The target is a PaaI family thioesterase from Sphingomonadales, with this sequence: MDRVRTYGHGGALGISYVDHGPDWCMLSLPYDDRLVAGRDGVLASGPIVSLMDMATSLSLWVKLGRFRPQATLDLRIDYLRPARPGAAIVGRGECYGITRSVGFTRGIAHDGDPGDPVAHVSATFMFTDAG

The starting design is a 93-residue minibinder: QLFPALARAFEEAARARSEDEARRIGRDFLREHPEDLPPPVPRSEAELDEYLALRARRGASPVEAVRALFLLIIVNDGYPLVELVDASADDLR

Co-folded model of the target and the binder:
């Protein structure tokens, strides 16, 4: 009678796991016509925000080796260019710093060539548990 | 309910010291939660072995492969989307 919050917002967008390292995580957002903005085939920015929020959040978990509950303090995305129509977007997030209460991350999104990114991301998270 | 167990398993896997321990953690999780795991997540020991072999061909240690399994589960079914909190000065008052 109470609606349970579903896990799987990444599943609804088709976001899938690609790989991770000690302080980074890489995810993929498949192309889907339903996610384009308007008539020109350009992918909407909302799914890319979700992709990068997840990739940078997970980079903290892999760095820590455990889950800590967290809230996004700030997430900034600089869009450099539109993604090519029909291309999947790869997001790579990495943790470059952790304090007692705050995780610092950055990342890129690209449509096939990480040397030619679609967006740069910077994100800061506050750990909401006692530590 | 899946997420608390998943978080514990991820932490256990991150601390595993041997291939056998990592495989045990993966197997035990799959046995305890068989109906909560959607494709493409492995749902049997045979599928788990195939997944781990695939990761090994790409250079993953068994510990890294089991960690990757739990990240796959988090991303594809169990990851809670954390609400964005704009921590501007007004929001922190």
């Amino acid at each position: 009678m109470d609606r349970v919050r579903t896990y799987g917002h990444g599943g609804a967008l088709g976001i899938s796991y690609v790989d991770h390292g000690p302080d980074w995580c890489m995810l993929s957002l498949p192309y889907d016509d339903r996610l384009v903005a308007g008539r020109d085939g350009v992918l909407a920015s909302g799914p890319i925000v979700s992709l990068m929020d997840m990739a940078t959040s997970l980079s903290l978990w892999v760095k820590l080796g455990r889950f800590r509950p967290q809230a996004t303090l700030d997430l900034r995305i600089d869009y450099l260019r539109p993604a090519r129509p029909g291309a999947a977007i790869v997001g790579r997030g990495e943790c470059y710093g952790i304090t007692r209460s705050v995780g610092f991350t950055r990342g890129i999104a690209h449509d096939g060539d990480p040397g030619d990114p679609v967006a740069h991301v910077s994100a800061t998270f506050m750990f909401t548990d006692a530590g | 309910q899946l997420f608390p167990a998943l978080a514990r398993a991820f932490e256990e896997a991150a601390r595993a010291r041997s291939e056998d321990e990592a495989r045990r953690i993966g197997r035990d999780f799959l046995r305890e939660h068989p109906e909560d795991l959607p494709p493409p997540v492995p749902r049997s020991e045979a599928e788990l072995d195939e997944y781990l072999a695939l990761r090994a061909r790409r250079g993953a240690s068994p510990v890294e492969a089991v960690r990757a399994l739990f990240l796959l589960i988090i991303v594809n079914d169990g990851y809670p989307l954390v609400e964005l909190v704009d921590a501007s000065a007004d929001d922190l008052r």

The site on the target has three main parts. A strand carries S16, Y17, D19 and H20, a helix presents the nonpolar M54, L58, W61 and V62, and the loop after it runs from G65 through R66 and F67 to P69. At the start, binder helix 1 lies against the end of that helix and the loop, while helix 4 spans the strand and the helix. Binder R55 forms a salt bridge with target D19, and helix 5 reaches target M54.

All structures and binding outcomes here are computational estimates, and none has been measured. Each round makes one or two swaps in the parent, the best design so far.

## Round 1: F10M and G78V

Binder F10, in helix 1, rests against target W61, V62, G65 and R66, while G78, in a loop, grazes target Y7. Our model suggests that F10M with G78V severely hinders recognition of the target. The variant has no reliable placement, and the parent stays. Methionine may be a poor substitute for the flat ring, or valine may strain a loop that needs glycine's flexibility.

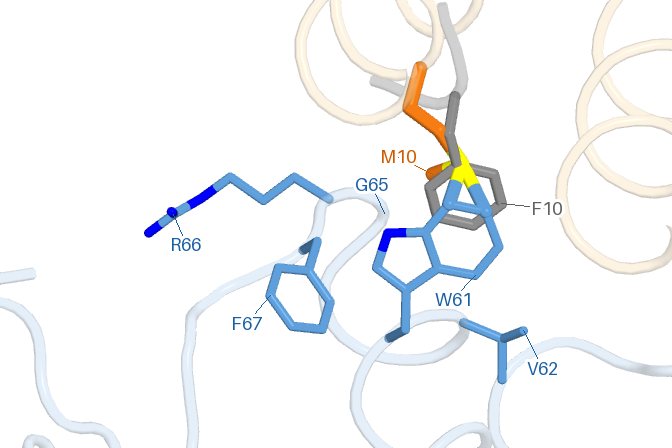
F10M near target W61, V62 and F67, with the old side chain gray, the new one orange and target residues blue. The close-ups each come from a single predicted structure, whose polar contacts are dashed; the description keeps to bonds found in a majority of the models.

## Round 2: A7M and A68F

Two binder alanines grow: A7, which touches target F67, and A68, which touches target Y17 from helix 4. By the model's reckoning, the A7M/A68F variant is a much weaker binder than the parent. No convincing complex emerges, perhaps because at least one of these spots lacks room for a bulky side chain.

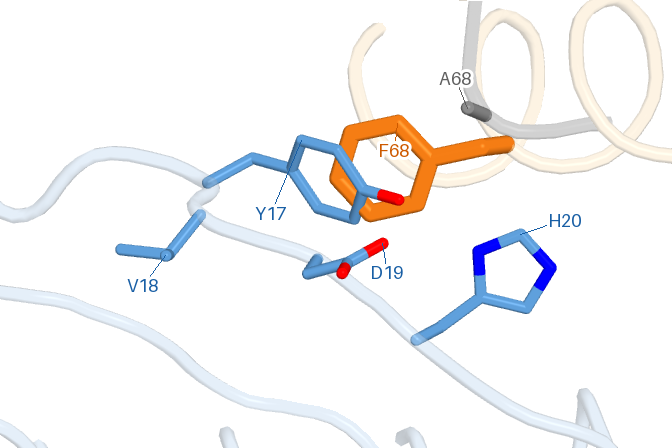
A68F laid onto the parent's pose, beside target Y17, V18, D19 and H20.

## Round 3: L2F

Binder L2, at the start of helix 1, has no lasting contact with the target. As a result of L2F, predicted affinity is neither appreciably gained nor lost. The phenylalanine finds no partner either, which probably explains the tie, and the parent is retained.

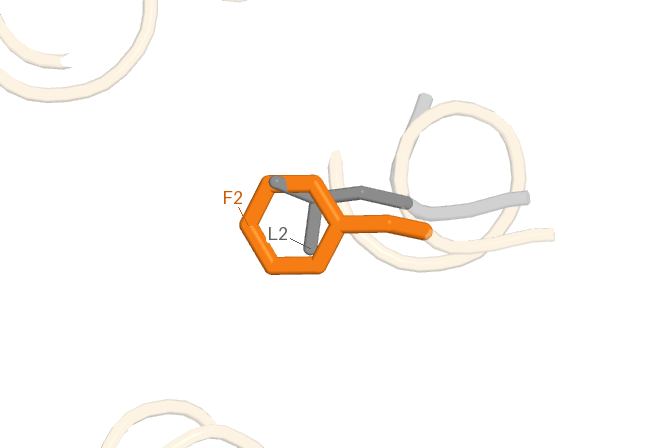
L2F, with no target residue near enough to draw.

## Round 4: L2F and L92R

L2F returns alongside L92R in helix 5, where the old leucine also lacks a steady target contact. If the binder receives both swaps, it is expected to bind more strongly. The pair becomes the parent.

Neither new side chain engages the target steadily, but the binder shifts and its R67 gains a hydrogen bond to the backbone of target V62. Since L2F alone is neutral, the benefit seems to come indirectly from L92R or from the combination.

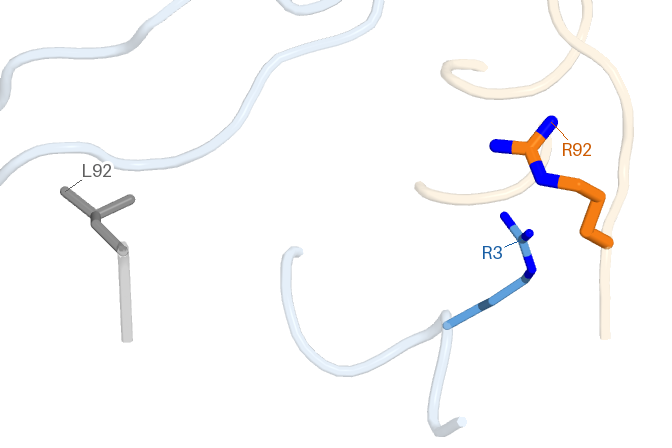
L92R near target R3, with the old binder laid onto the new pose.

## Round 5: E11N and N76D

Binder E11, in helix 1, leans on target R66, and N76, in helix 4, brushes target I15, S16 and Y17. Basically, E11N with N76D pushes predicted binding sharply downward. The model cannot settle on a bound arrangement. Removing a negative charge beside an arginine could be costly, as could adding one against the strand, where it may have to shed water.

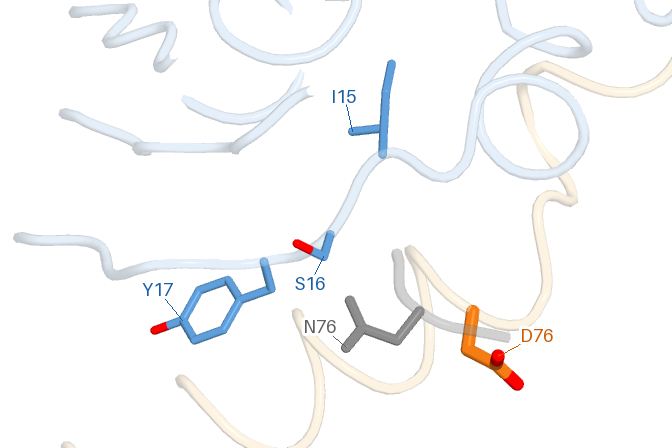
N76D laid onto the parent's pose, beside target I15, S16 and Y17.

## Round 6: V75N and V85S

Binder V75, in helix 4, nestles among target I15, S16, Y17, L27 and M54, whereas V85, in helix 5, only skims target Q70. With V75N and V85S on the binder, modelled binding is far down against the parent. No dependable pose is found. V75N is the likelier cause, because a polar amide is poorly suited to a largely oily pocket, but neither swap is tested alone.

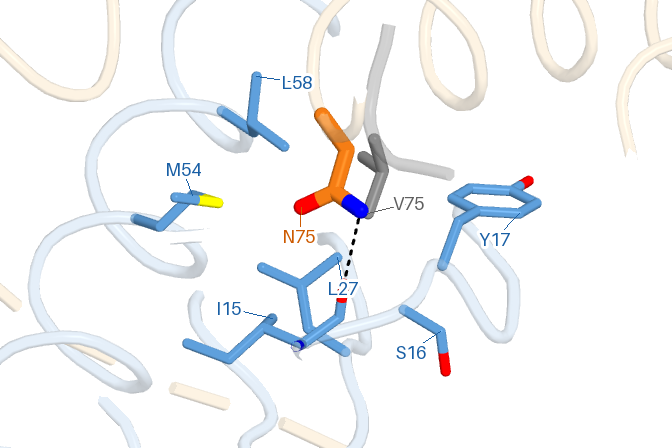
V75N among target I15, S16, Y17, L27, M54 and L58.

## Round 7: N76S

Binder N76, in light contact with target I15, S16 and Y17, now becomes serine. Our model suggests that N76S has little effect on recognition of the target. The binder shifts, and the serine makes no steady contact. The asparagine apparently contributes little in this parent, which remains in place.

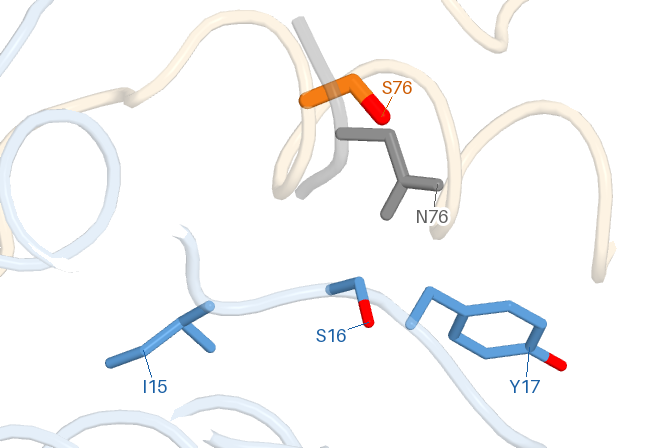
N76S beside target I15, S16 and Y17.

## Round 8: A68G and V85A

Two binder residues shrink: A68, which sits on target Y17, and V85, which just reaches target Q70. By the model's reckoning, the A68G/V85A variant is a stronger binder than the parent, and both swaps are carried forward.

G68 only grazes target Y17 and H20, but the binder resettles with A85 against target W61 and P69. Elsewhere in helix 5, L81 meets target W61, L84 meets target F67, and S88 hydrogen-bonds to the backbone of that same F67. Trimming one or both side chains plausibly lets the whole helix lie closer.

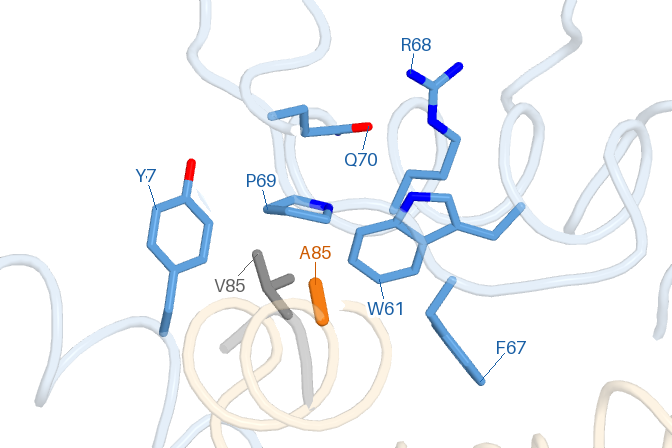
V85A near target W61, F67, P69 and Q70.

## Round 9: L72A

Binder L72, in helix 4, lies against target Y17. As a result of L72A, predicted affinity falls. Alanine still touches the tyrosine, but the pose changes. Binder V75 loses target Y17, and N76 loses its contact with target S16 and the hydrogen bond it makes in the parent to the Y17 backbone. Although contacts appear elsewhere, leucine's bulk seems to help seat helix 4 along the strand.

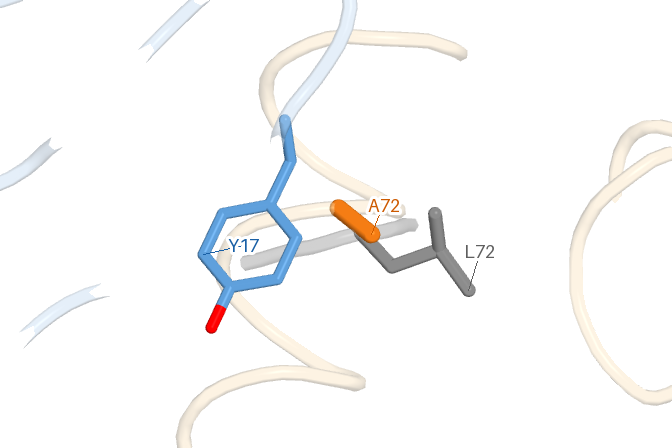
L72A against target Y17.

## Round 10: G78A and L84M

Binder G78 lightly touches target G8, H9 and G11, and L84 rests on target F67. If the binder is edited by G78A and L84M, it is expected to bind less strongly. Neither new residue holds a target contact, and in the altered pose binder N76 leaves the strand and L81 leaves target M54. An extra methyl may disturb the loop, or flexible methionine may cover the aromatic ring less well than leucine.

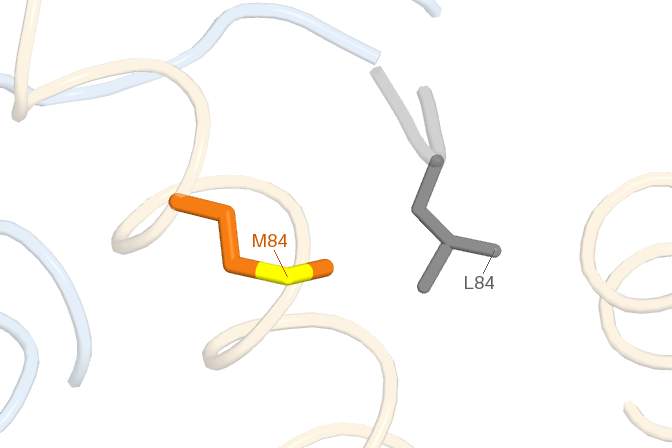
L84M, with the old binder laid onto the new pose and no target residue near enough to draw.

## Round 11: L71V

Binder L71, in helix 4, bridges target Y17 and H20 on the strand and V62 on the helix. L71V pushes computed binding downward. Valine keeps target Y17 and picks up L58, but misses H20 and V62. The binder moves, gaining some packing on the target helix while its R67 loses the hydrogen bond to V62. Valine is probably too short to span the gap.

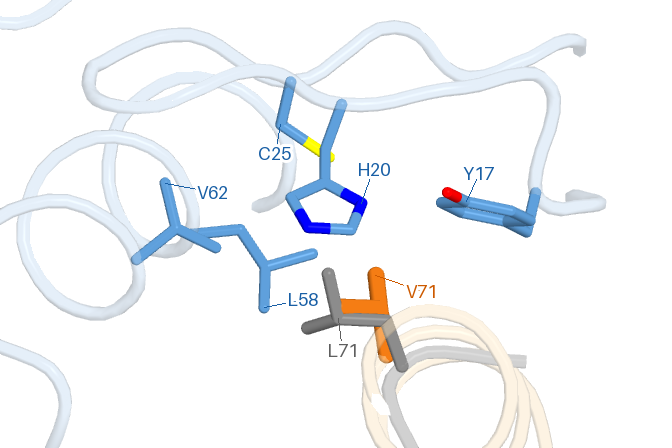
L71V among target Y17, H20, L58 and V62.

## Round 12: L71I

The same leucine, between target Y17, H20 and V62, is swapped for its isomer. With L71I on the binder, predicted binding is down against the parent. Isoleucine keeps all three partners and adds target L58, yet the binder shifts and its V75 and N76 lose their hold on target Y17. Shape seems to matter as well as size: isoleucine and valine both branch next to the backbone, which may change how the helix sits.

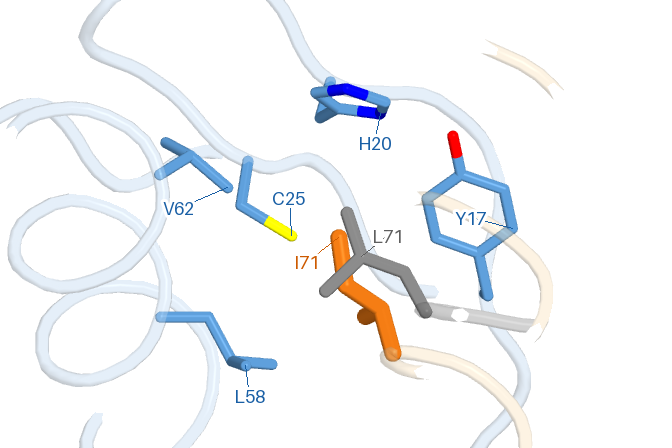
L71I among target Y17, H20, L58 and V62.

## Round 13: A14L and R92S

Binder A14, in helix 1, touches target G65, and R92 now lies against target R66 despite their like charges. Our model suggests that A14L with R92S hinders recognition of the target. S92 has no steady partner. L14 reaches target G65 and R66, but binder F10 loses target W61, V62 and G65. The leucine may wedge the neighbouring ring away, though losing the arginine could also count.

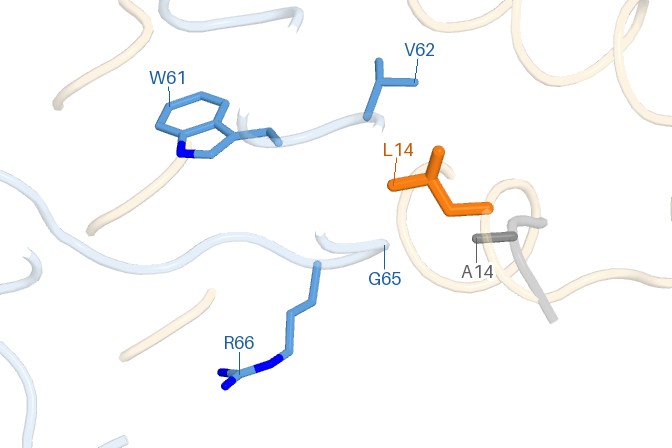
A14L near target W61, V62, G65 and R66.

## Round 14: L71A and A85L

Binder L71 contacts target Y17, H20 and V62, and A85 fits against target W61 and P69. By the model's reckoning, the L71A/A85L variant is a far weaker binder than the parent. It cannot be placed with confidence. Alanine may leave a hollow at 71, while leucine may overfill the space at 85.

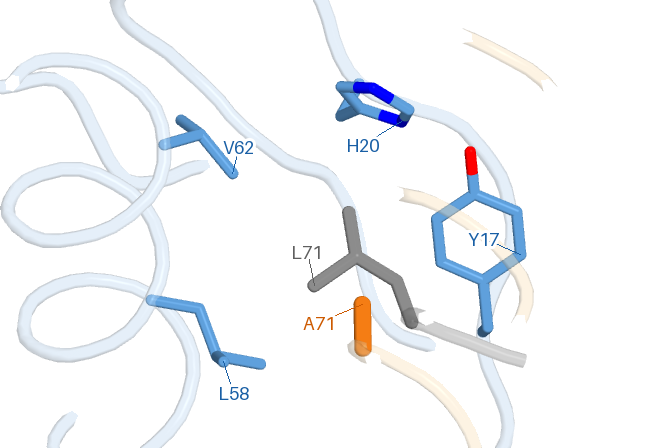
L71A among target Y17, H20, L58 and V62.

## Round 15: F10H and L84E

Binder F10 covers target W61, V62, G65, R66 and F67, and L84 also touches target F67. As a result of F10H and L84E, a great deal of predicted affinity is lost. H10 keeps only target W61, to which it hydrogen-bonds, and E84 has no stable contact. The binder shifts, and its N76 comes off the strand. Polar replacements probably suit this nonpolar patch poorly, even with a new hydrogen bond.

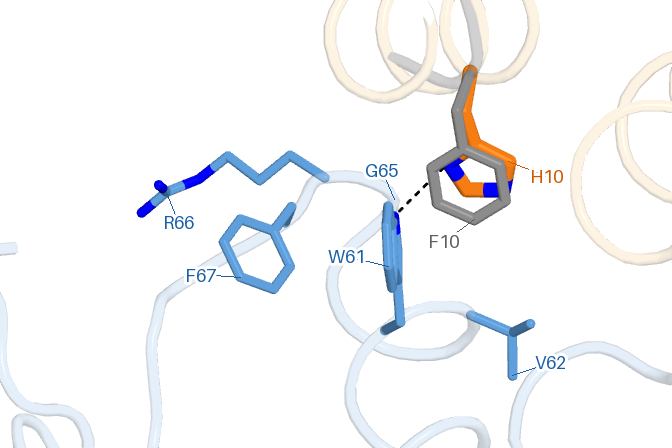
F10H near target W61, V62, G65, R66 and F67.

## Round 16: A14S and R67Q

Binder A14 sits on target G65, and R67, in helix 4, touches target V62 and hydrogen-bonds to its backbone. If the binder is edited by A14S and R67Q, it is expected to bind more strongly. This variant becomes the parent.

S14 keeps the contact with target G65 and adds a hydrogen bond to its backbone, while Q67 hydrogen-bonds to target H20. As the pose adjusts, binder V75 gains target M54 and L71 loses target V62. Either new bond could explain the gain, and serine offers its hydroxyl with little added bulk.

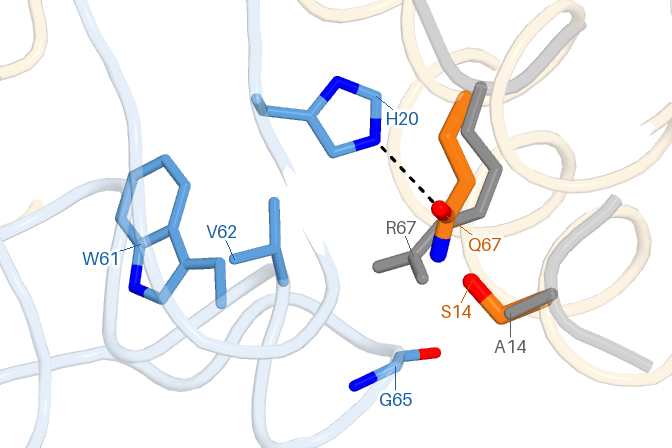
R67Q and A14S with target H20, W61, V62 and G65.

## Round 17: D77N

Binder D77, at the end of helix 4, has no persistent target contact. D77N pushes predicted binding upward, and the swap joins the parent. The asparagine merely brushes target Y7, so contacts hardly explain the result. Removing a negative charge at the edge of the interface may help.

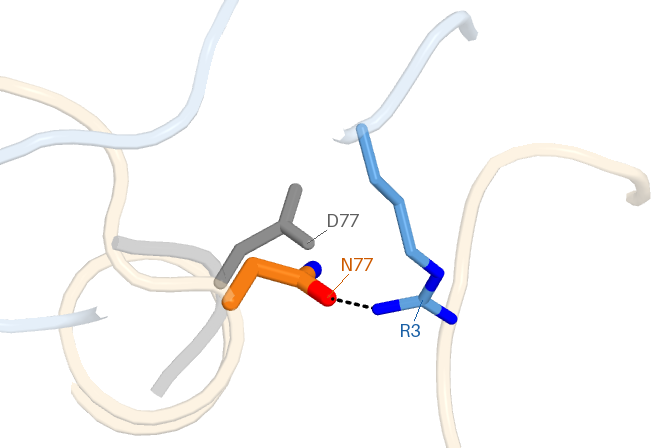
D77N near target R3.

## Round 18: F2M and F3W

Neither F2 nor F3, in binder helix 1, steadily touches the target in this parent. With F2M and F3W on the binder, modelled binding is down against the parent. The new residues find no steady partners, while binder R55 loses a hydrogen bond to target Y17 and V75 loses target M54. The effect appears indirect, and its cause is unclear.

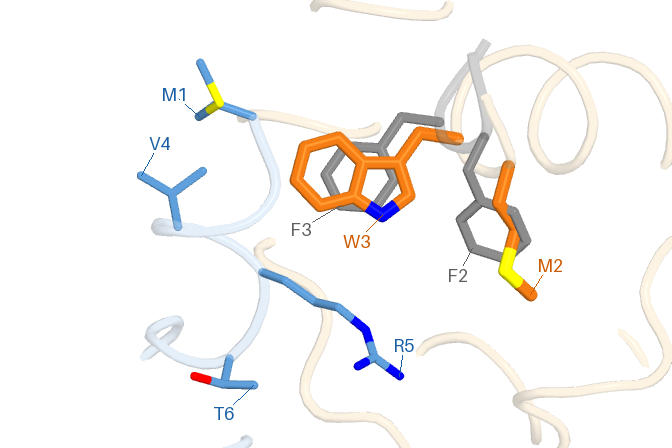
F3W and F2M near target M1, V4, R5 and T6.

## The resulting design

The best design is the one from round 17, which carries L2F, A14S, R67Q, A68G, D77N, V85A and L92R. It is predicted to bind far better than the start, with a confidently modelled interface.

Its sequence is: QFFPALARAFEEASRARSEDEARRIGRDFLREHPEDLPPPVPRSEAELDEYLALRARRGASPVEAVQGLFLLIIVNNGYPLVELADASADDRR

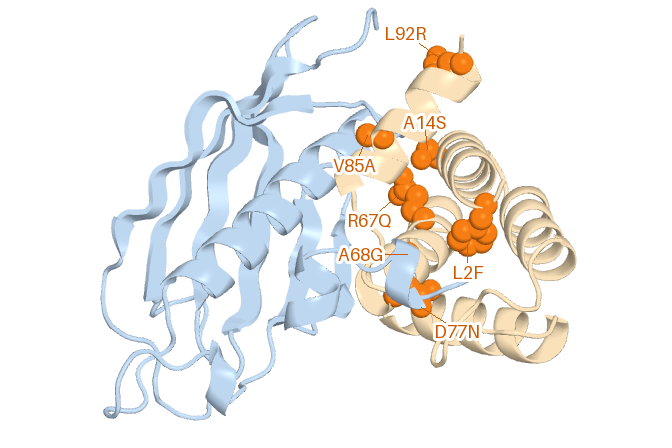
The final complex, with the target pale blue, the binder pale orange and side chains that differ from the start as orange spheres.

The predictions favor a closely fitted nonpolar core. Binder F10 lays an aromatic ring over target W61, V62 and the following loop. Leucines at binder positions 71 and 72 hold target Y17, and V75 fills the pocket by target I15, L27 and M54. From binder helix 5, L81 covers target M54, L58 and W61, and L84 covers target F67. Small residues are favored at binder positions 14, 68, 78 and 85, although that evidence comes from paired swaps.

Around the core, the favored design places polar groups next to specific partners. Binder S14, N76 and S88 hydrogen-bond to the target backbone at G65, Y17 and F67, respectively. Binder Q67 pairs with target H20 and R55 with target D19, and a neutral amide is preferred to an acid at binder position 77. The predictions argue against shortening or reshaping L71 and against trimming L72. With less certainty about the individual swaps, they also argue against enlarging the small residues or putting polar side chains into the nonpolar core.